Client: The target is the RNA methyltransferase RsmD from a Geminicoccaceae bacterium: MTAPRIIAGRLKNRRVKVPEGNLIRPTAERMREALFSILGAEIEGARFLDLFAGSGAIGLEALSRGASTATFVEQDPAALAALRDTIRRLGVEREARVIGRDARNLGHAHDVFDLVYADPPYRSGLHATTLDGLRQGGWIDGNSLCVTERAAEEEVASCAGFMLVDDRRYGAGCVSFYRLI

My starting antibody Fv is: VH: EVQLQESGPSLVKPSQTLSLTCSVTGDSITRFYWSWIRKFPGNKLEYMGYIFLLRATFYHPSLKSRISITRDTSKNQHYLQLSSVTTEDTATYYCANRRQLYWGEGTLVTVSA VL: DIVLTQSPATLSVTPGDSVSLSCRASQSVGSRLHWYQQKSHESPRLLIKYVDELESGIPSRFSGSGSGTDFTLSINSVETEDFGMYFCQQSHSVPKTFGGGTKLEIK

Predicted structure:
């Protein structure tokens, strides 16, 4: 089984289409389960933003668990095609929005988000720039929680205007939780 | 269905510590992030603060030297302590989850000699 | 801190009237403005989030509008259960702040 599956909620056990050549990491499922256990009921009714969406597994999990909307930012054409196909196949077109854009260059938001997940390429050094882009562009507010993923050997990012709330390790990856100061 | 109930003394003397308990039923407190809000005479609401992941907290700047928000998962409760109270701390105190979807019933606390 | 100013302080109406309640922010809060209702002897209840998104279970006679610094809660054909306090709340800047409230009362 190589495609990620939705772990819980109304889409439980549905498969997420991945672009050709993507590696499916066993720890990614464990990390998703742990992440959404930590987030708990904060998912319910939330506006969710999945930056560097890839297959969209994180944002689709959020929808399955009761997020009111999920917005996916991805620029790779193959990833966008697979993501759009998965959204249609899962029947969540009304709750999902796909933005074909470079997450490093978000611009100005039309909506504010309650929960943001950012999974830039491991060891890319993009976390602080991404957090700053969210703040500058109006993508988040004082009620928002931002989550970043990184490789375990990477240092946790420090970004002016953000408080690091928590940092958790799951095998080869780590997730860090931030809020605006 | 999640339900919240505040409990504690209704009368506290100036300079003492106000201590309130929020008891939660219908779900585990570990699924939520908890806040306290108070309503002064005259209907003014103040967001006091919240407890976040792993006891990380946010407190209103005017309260940060006097306030503590904690939790006990074995009792399914979370707590507010406000030290060195004055008559200006007289208010109805509410517990709520961080997104203010679920509110307790409120408890009036009067600070008076 | 962002100050939210609600007007009028009191609004006396007859059931069946349509009303508008104002909330004005001291600086832009974008769309991060929410409305709560508190009836006598009850806890506050979220009515509308993000200016115009009606919370589940809230009657459609409630609606919201506005942007930036000026916001309105509208109640089309007030019902007897609607009397009580109405508060706006912003989540744009920390700390989150509430308006001073508008009392909706029977004429």
């Amino acid at each position: 089984m190589t495609a990620p599956r939705i772990i819980a909620g109304r889409l439980k056990n549905r498969r997420v289409k991945v672009p050709e050549g993507n590696l499916i990491r066993p720890t990614a499922e464990r990390m998703r389960e742990a992440l959404f256990s930590i987030l708990g009921a904060e998912i319910e009714g939330a506006r969710f933003l999945d930056l560097f969406a890839g297959s969209g597994a994180i944002g689709l999990e959020a929808l399955s668990r009761g997020a009111s909307t999920a917005t996916f930012v991805e620029q790779d054409p193959a990833a966008l095609a697979a993501l759009r196909d998965t959204i249609r196949r899962l029947g969540v077109e009304r709750e999902a929005r796909v933005i074909g854009r470079d997450a490093r260059n978000l611009g100005h938001a039309h909506d504010v988000f309650d929960l943001v997940y950012a999974d830039p390429p491991y060891r890319s050094g993009l976390h602080a720039t991404t957090l700053d882009g969210l703040r500058q562009g109006g993508w988040i507010d004082g009620n928002s929680l931002c989550v970043t993923e990184r490789a375990a050997e990477e240092e946790v990012a420090s970004c002016a205007g953000f408080m690091l709330v928590d940092d958790r390790r799951y095998g080869a990856g780590c997730v860090s939780f931030y809020r605006l100061i | 269905e999640v339900q919240l109930q505040e409990s504690g003394p209704s009368l506290v003397k100036p300079s003492q510590t106000l201590s309130l308990t929020c008891s939660v039923t219908g779900d585990s407190i570990t699924r939520f992030y908890w806040s306290w809000i108070r309503k002064f005479p005259g209907n003014k609401l103040e967001y006091m603060g919240y407890i976040f992941l792993l006891r990380a907290t946010f407190y209103h700047p005017s309260l940060k030297s006097r306030i503590s928000i904690t939790r006990d998962t074995s009792k399914n409760q979370h707590y507010l302590q406000l030290s060195s109270v004055t008559t200006e701390d007289t208010a109805t105190y509410y517990c709520a989850n961080r997104r203010q979807l679920y509110w307790g019933e409120g408890t009036l606390v009067t600070v008076s000699a | 801190d962002i100050v939210l100013t609600q007007s009028p302080a009191t609004l006396s109406v007859t059931p069946g009237d349509s009303v508008s309640l104002s909330c004005r922010a001291s600086q832009s809060v974008g769309s991060r403005l929410h409305w709560y209702q508190q009836k006598s002897h009850e806890s506050p209840r979220l009515l509308i989030k993000y200016v115009d998104e009606l919370e589940s279970g809230i009657p459609s006679r409630f609606s919201g509008s506005g942007s930036g610094t000026d916001f309105t809660l509208s109640i089309n054909s007030v019902e007897t259960e609607d009397f009580g306090m109405y508060f706006c709340q912003q989540s744009h800047s920390v700390p989150k702040t509430f308006g001073g409230g508008t009392k909706l009362e029977i004429k």

What is the site like?

Consultant: It combines acidic E42, D114 and D141, polar N143, basic R47 and R179, and hydrophobic L145, V165 and F177. Numbering is sequential along each chain, and residues without a chain label are the target's. All structures and binding effects here are model predictions, with no assay behind them.

Client: Heavy-chain F32 rests on A41, and light-chain V94 on G142. Are heavy-chain F32L and light-chain V94L tolerated together?

Consultant: Yes, with predicted affinity about unchanged. The heavy-chain leucine reaches I38, L39, E42 and L145, while the other only grazes the target. Heavy-chain R99 loses its salt bridge to D114, perhaps offsetting the gain. The starting design remains the current lead.

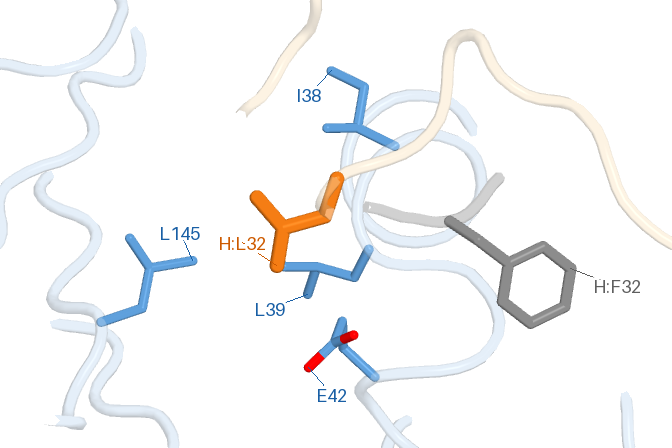
Heavy-chain F32L near I38, L39, E42 and L145, with the old binder overlaid on the new pose (old side chain gray, new orange, target blue). Each close-up shows one of several predicted models, with close polar atoms joined by dashes; some don't hold up in repeat predictions, and the text doesn't count them.

Client: Light-chain K49 brushes G45, and light-chain K96 hydrogen-bonds to N143. How does light-chain K49T plus K96Q rank against the current lead?

Consultant: They look equivalent in the model, so the lead stays. Glutamine keeps the N143 bond, suggesting that it needs no positive charge. Threonine just skims R47.

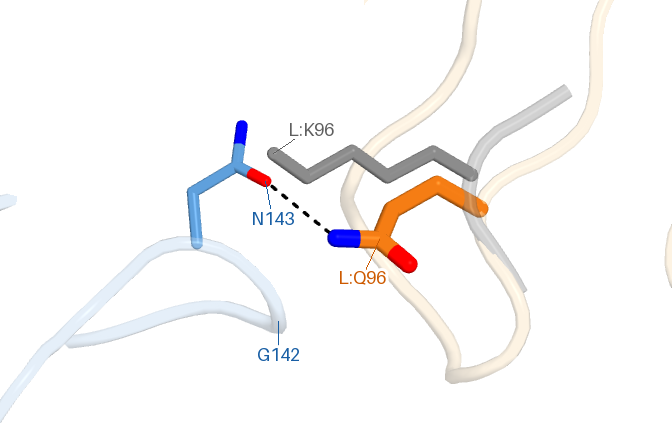
Light-chain K96Q with G142 and N143.

Client: I only have budget for improvements. Heavy-chain F52 packs against L145 and V165; heavy-chain T57 grazes M163 and R179. Does heavy-chain F52M with T57W qualify?

Consultant: It doesn't; predicted binding goes down. Methionine keeps both contacts and the tryptophan's backbone bonds to R179, but backbone bonds to A41 and G142 disappear elsewhere. A flexible chain replacing a ring, or the added bulk, may unsettle the fit.

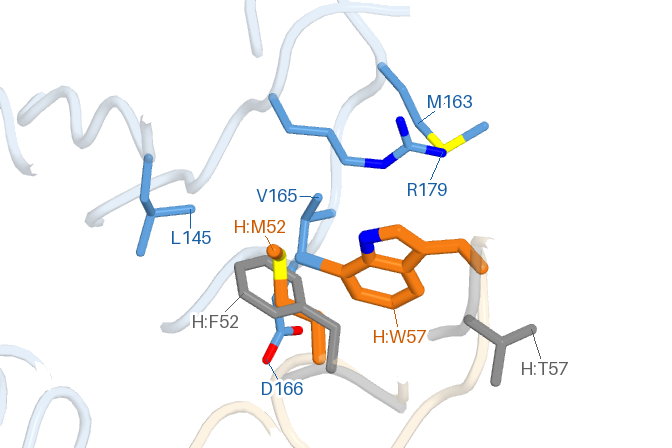
Heavy-chain F52M and T57W with L145, M163, V165, D166 and R179.

Client: Heavy-chain R98 salt-bridges E42, and both it and light-chain K96 bond to N143. Can I make heavy-chain R98T and light-chain K96N without losing affinity?

Consultant: No, predicted affinity falls sharply, and the model cannot place the mutant reliably. Shortening two partners of N143 at once may be too much, though neither swap can be blamed alone.

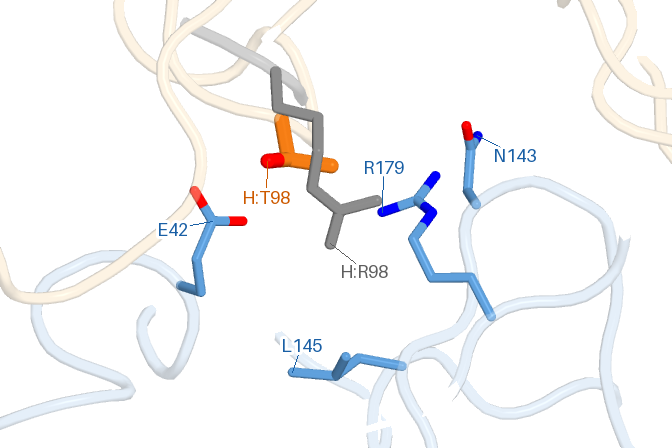
Heavy-chain R98T with E42, N143, L145 and R179.

Client: Heavy-chain Y33 lies against E42 and bonds to the I38 backbone; light-chain S91 touches N143. Which binds more strongly, the current lead or heavy-chain Y33F with light-chain S91T?

Consultant: The mutant is predicted stronger and becomes the lead. Phenylalanine stays on E42, threonine stays on N143, and heavy-chain R99 gains a bond to the E44 backbone. The tyrosine hydroxyl seems dispensable, and threonine's extra methyl may tighten the fit.

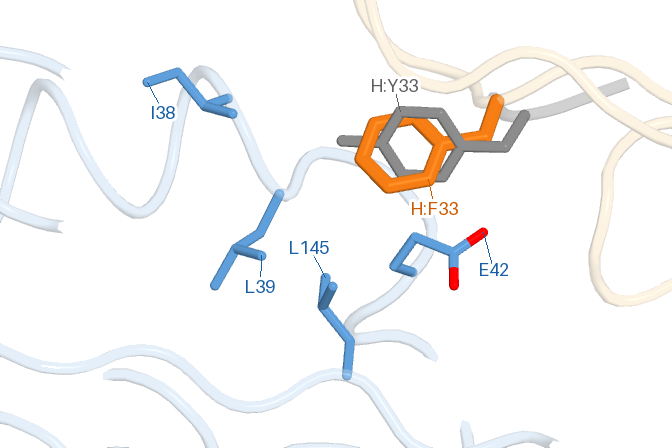
Heavy-chain Y33F with I38, L39, E42 and L145.

Client: Light-chain R32 packs against V112 and salt-bridges D141, while light-chain K49 brushes G45 and S68. Is light-chain R32F plus K49L worth my budget?

Consultant: No, modelled binding drops steeply, with no dependable pose. Two positive charges vanish beside an acidic patch. Light-chain K49 has already been replaced without evident cost, so I suspect the phenylalanine more.

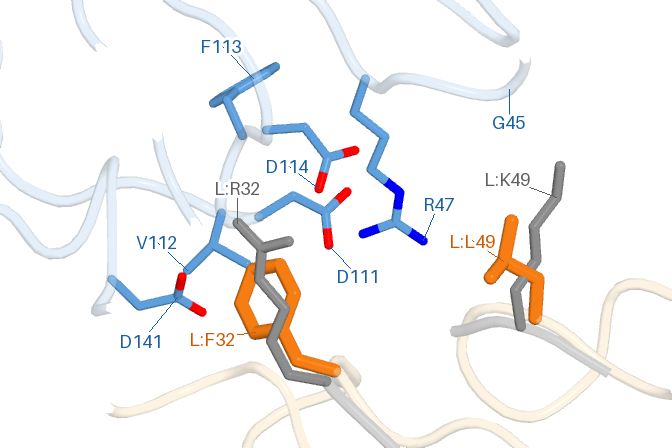
Light-chain R32F and K49L, overlaid on the earlier pose, with G45, R47, V112, D114 and D141.

Client: Light-chain T91 sits on N143, and light-chain H92 grazes D141 and G142. Is light-chain T91A with H92Y tolerated?

Consultant: No, the predicted loss is large. The alanine's backbone bonds to N143, but threonine's packing is gone and tyrosine adds little contact. Heavy-chain R98 also loses a bond to N143, suggesting that the fit around that residue is sensitive.

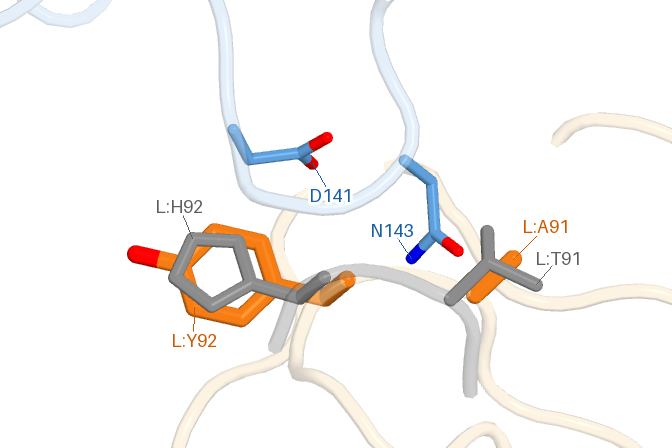
Light-chain T91A and H92Y with D141 and N143.

Client: Light-chain R32 still holds V112 and D141, and light-chain V94 barely reaches G142. Where does light-chain R32K plus V94L rank?

Consultant: It appears stronger in the model and takes over as lead. Lysine keeps the charge and the packing, though not the salt bridge, and leucine settles onto G142. Longer reach may help, but light-chain V94L brought no gain in its earlier pairing, so credit is uncertain.

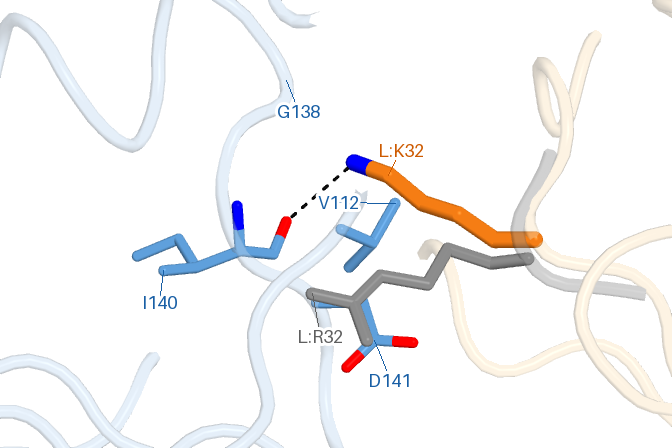
Light-chain R32K with V112, G138, I140 and D141, the old binder overlaid on the new pose.

Client: Heavy-chain T57 skims R179, and light-chain K96 bonds to N143. Do heavy-chain T57D and light-chain K96Y qualify as an improvement?

Consultant: They don't; computed binding goes far down. Aspartate salt-bridges R179 and tyrosine keeps the N143 bond, yet heavy-chain R99 loses its D114 bridge and light-chain L94 leaves G142. The bulky ring may displace its neighbors.

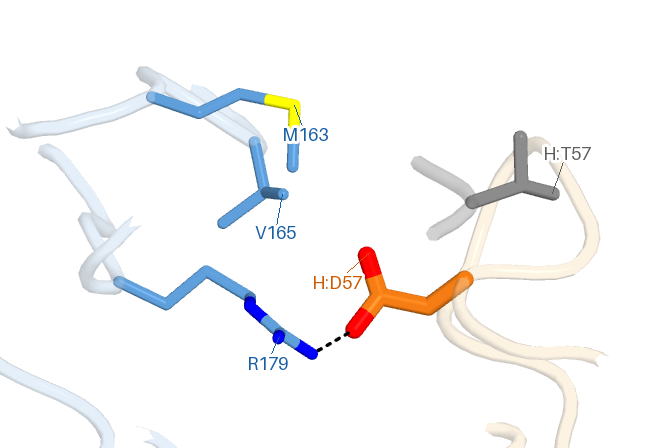
Heavy-chain T57D with M163, V165 and R179.

Client: Heavy-chain F58 packs against R179, and heavy-chain R98 engages E42 and the N143 backbone. Does affinity survive heavy-chain F58Q with R98L?

Consultant: Yes, predicted affinity even improves, making this the current lead. Glutamine bonds to the L180 backbone. Leucine packs against R179 and bonds to E42 through its own backbone, while heavy-chain Y50 also engages R179. The arginine is therefore replaceable, and removing a positive charge near R179 may help.

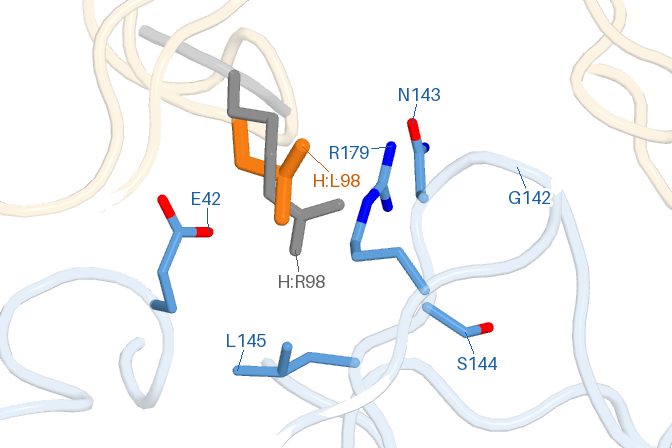
Heavy-chain R98L with E42, G142, N143, S144, L145 and R179.

Client: Heavy-chain F32 now only brushes I38, and light-chain H92 has no lasting contact. Which is stronger, the lead or heavy-chain F32L with light-chain H92L?

Consultant: Neither, by prediction, so the lead stands. The heavy-chain leucine contacts I38, L39 and E42, while the other stays clear. Heavy-chain N97 and R99 lose interactions with E42, so this looks like a trade.

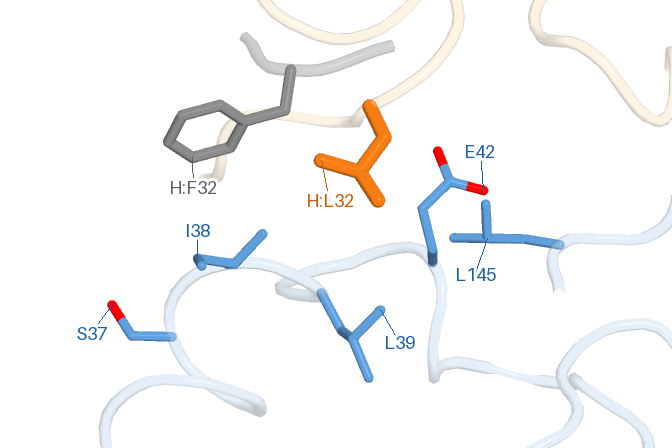
Heavy-chain F32L with S37, I38, L39, E42 and L145.

Client: Heavy-chain L53 rests on D166, and heavy-chain Q100 grazes N143. Should I spend on heavy-chain L53F plus Q100K?

Consultant: No, expected binding is much weaker. Phenylalanine moves to I38 and lysine bonds to the E44 backbone. Heavy-chain F52 loses F177, heavy-chain L98 loses R179, and light-chain K49 and E53 approach like charges. The interface probably shifts unfavorably.

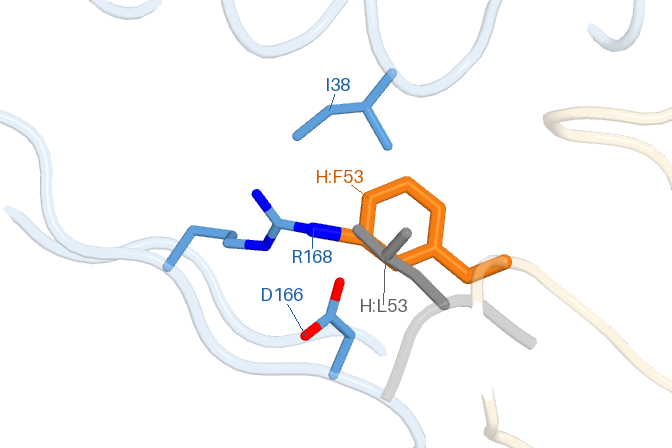
Heavy-chain L53F with I38, D166 and R168.

Client: Heavy-chain R31 has no stable contact now, and light-chain K96 holds N143. Is heavy-chain R31S with light-chain K96Y tolerated?

Consultant: No, predicted affinity drops heavily and no reliable pose emerges. Both mutants carrying light-chain K96Y fare badly, which points toward the tyrosine without isolating it.

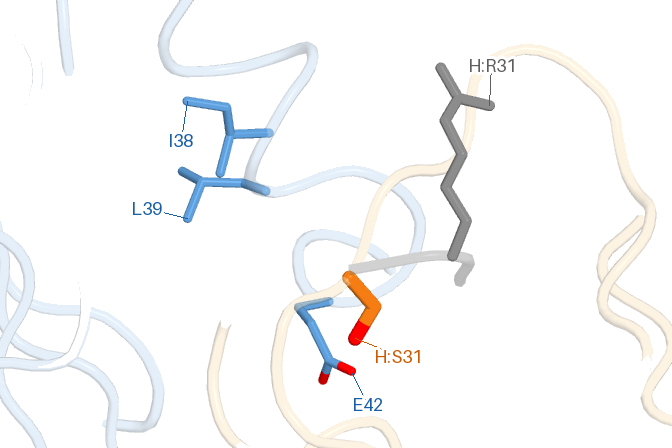
Heavy-chain R31S, overlaid on the earlier pose, with I38, L39 and E42.

Client: Heavy-chain F52 covers V165, D166 and F177. Light-chain K32 contacts V112, D141 and the I140 backbone. How does heavy-chain F52L with light-chain K32Y rank?

Consultant: The current lead is predicted to bind far more strongly. The mutant docks differently: leucine keeps only V165, and tyrosine moves to D132, R135, A160 and G161. Two anchors probably weaken together.

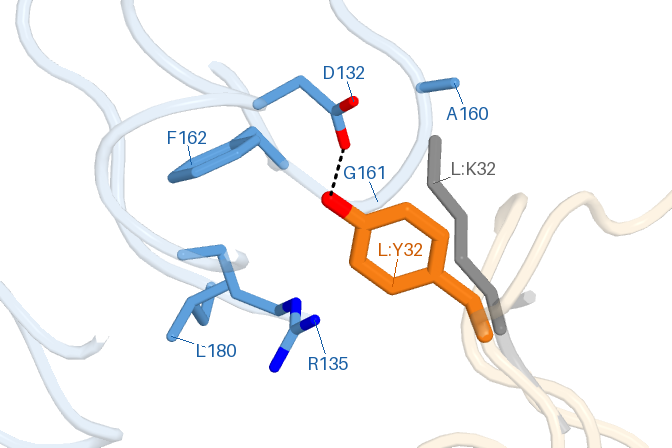
Light-chain K32Y with D132, R135, A160 and G161, the old binder overlaid on the new pose.

Client: Which design is best overall?

Consultant: The one carrying heavy-chain Y33F, F58Q and R98L with light-chain R32K, S91T and V94L. Its interface is confidently modelled, and its predicted binding is far better than the start's: VH: EVQLQESGPSLVKPSQTLSLTCSVTGDSITRFFWSWIRKFPGNKLEYMGYIFLLRATQYHPSLKSRISITRDTSKNQHYLQLSSVTTEDTATYYCANLRQLYWGEGTLVTVSA VL: DIVLTQSPATLSVTPGDSVSLSCRASQSVGSKLHWYQQKSHESPRLLIKYVDELESGIPSRFSGSGSGTDFTLSINSVETEDFGMYFCQQTHSLPKTFGGGTKLEIK

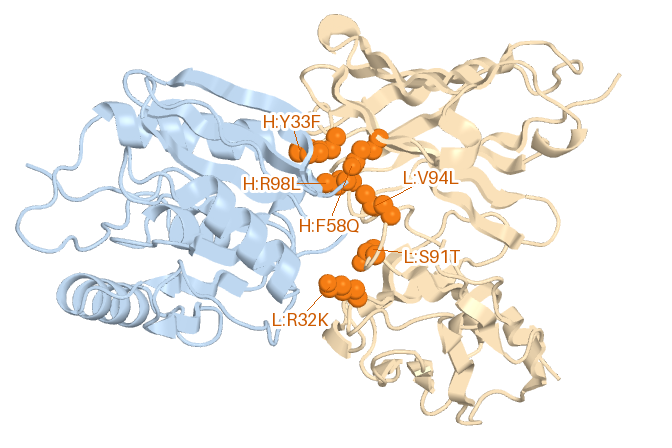
The final complex, target pale blue and binder pale orange, with changed side chains as orange spheres.

Client: What does this target want from a binder?

Consultant: The predictions favor aromatic rings at heavy-chain 33, against E42 and L145, and heavy-chain 52, against V165 and F177. Around R179 and L180, they favor uncharged heavy-chain Y50, Q58 and L98. The acidic side suits heavy-chain R99 at E42, and light-chain K32 and Y50 at D141, while light-chain E53 pairs with R47. N143 suits threonine at light-chain 91 and a long, slender hydrogen-bond donor at light-chain 96, with light-chain L94 on I181.

They disfavor aromatics at light-chain 32 and 96, replacing heavy-chain F52, and extra bulk at heavy-chain 53 or 57. Every swap comes paired, so these single-position preferences remain inferences.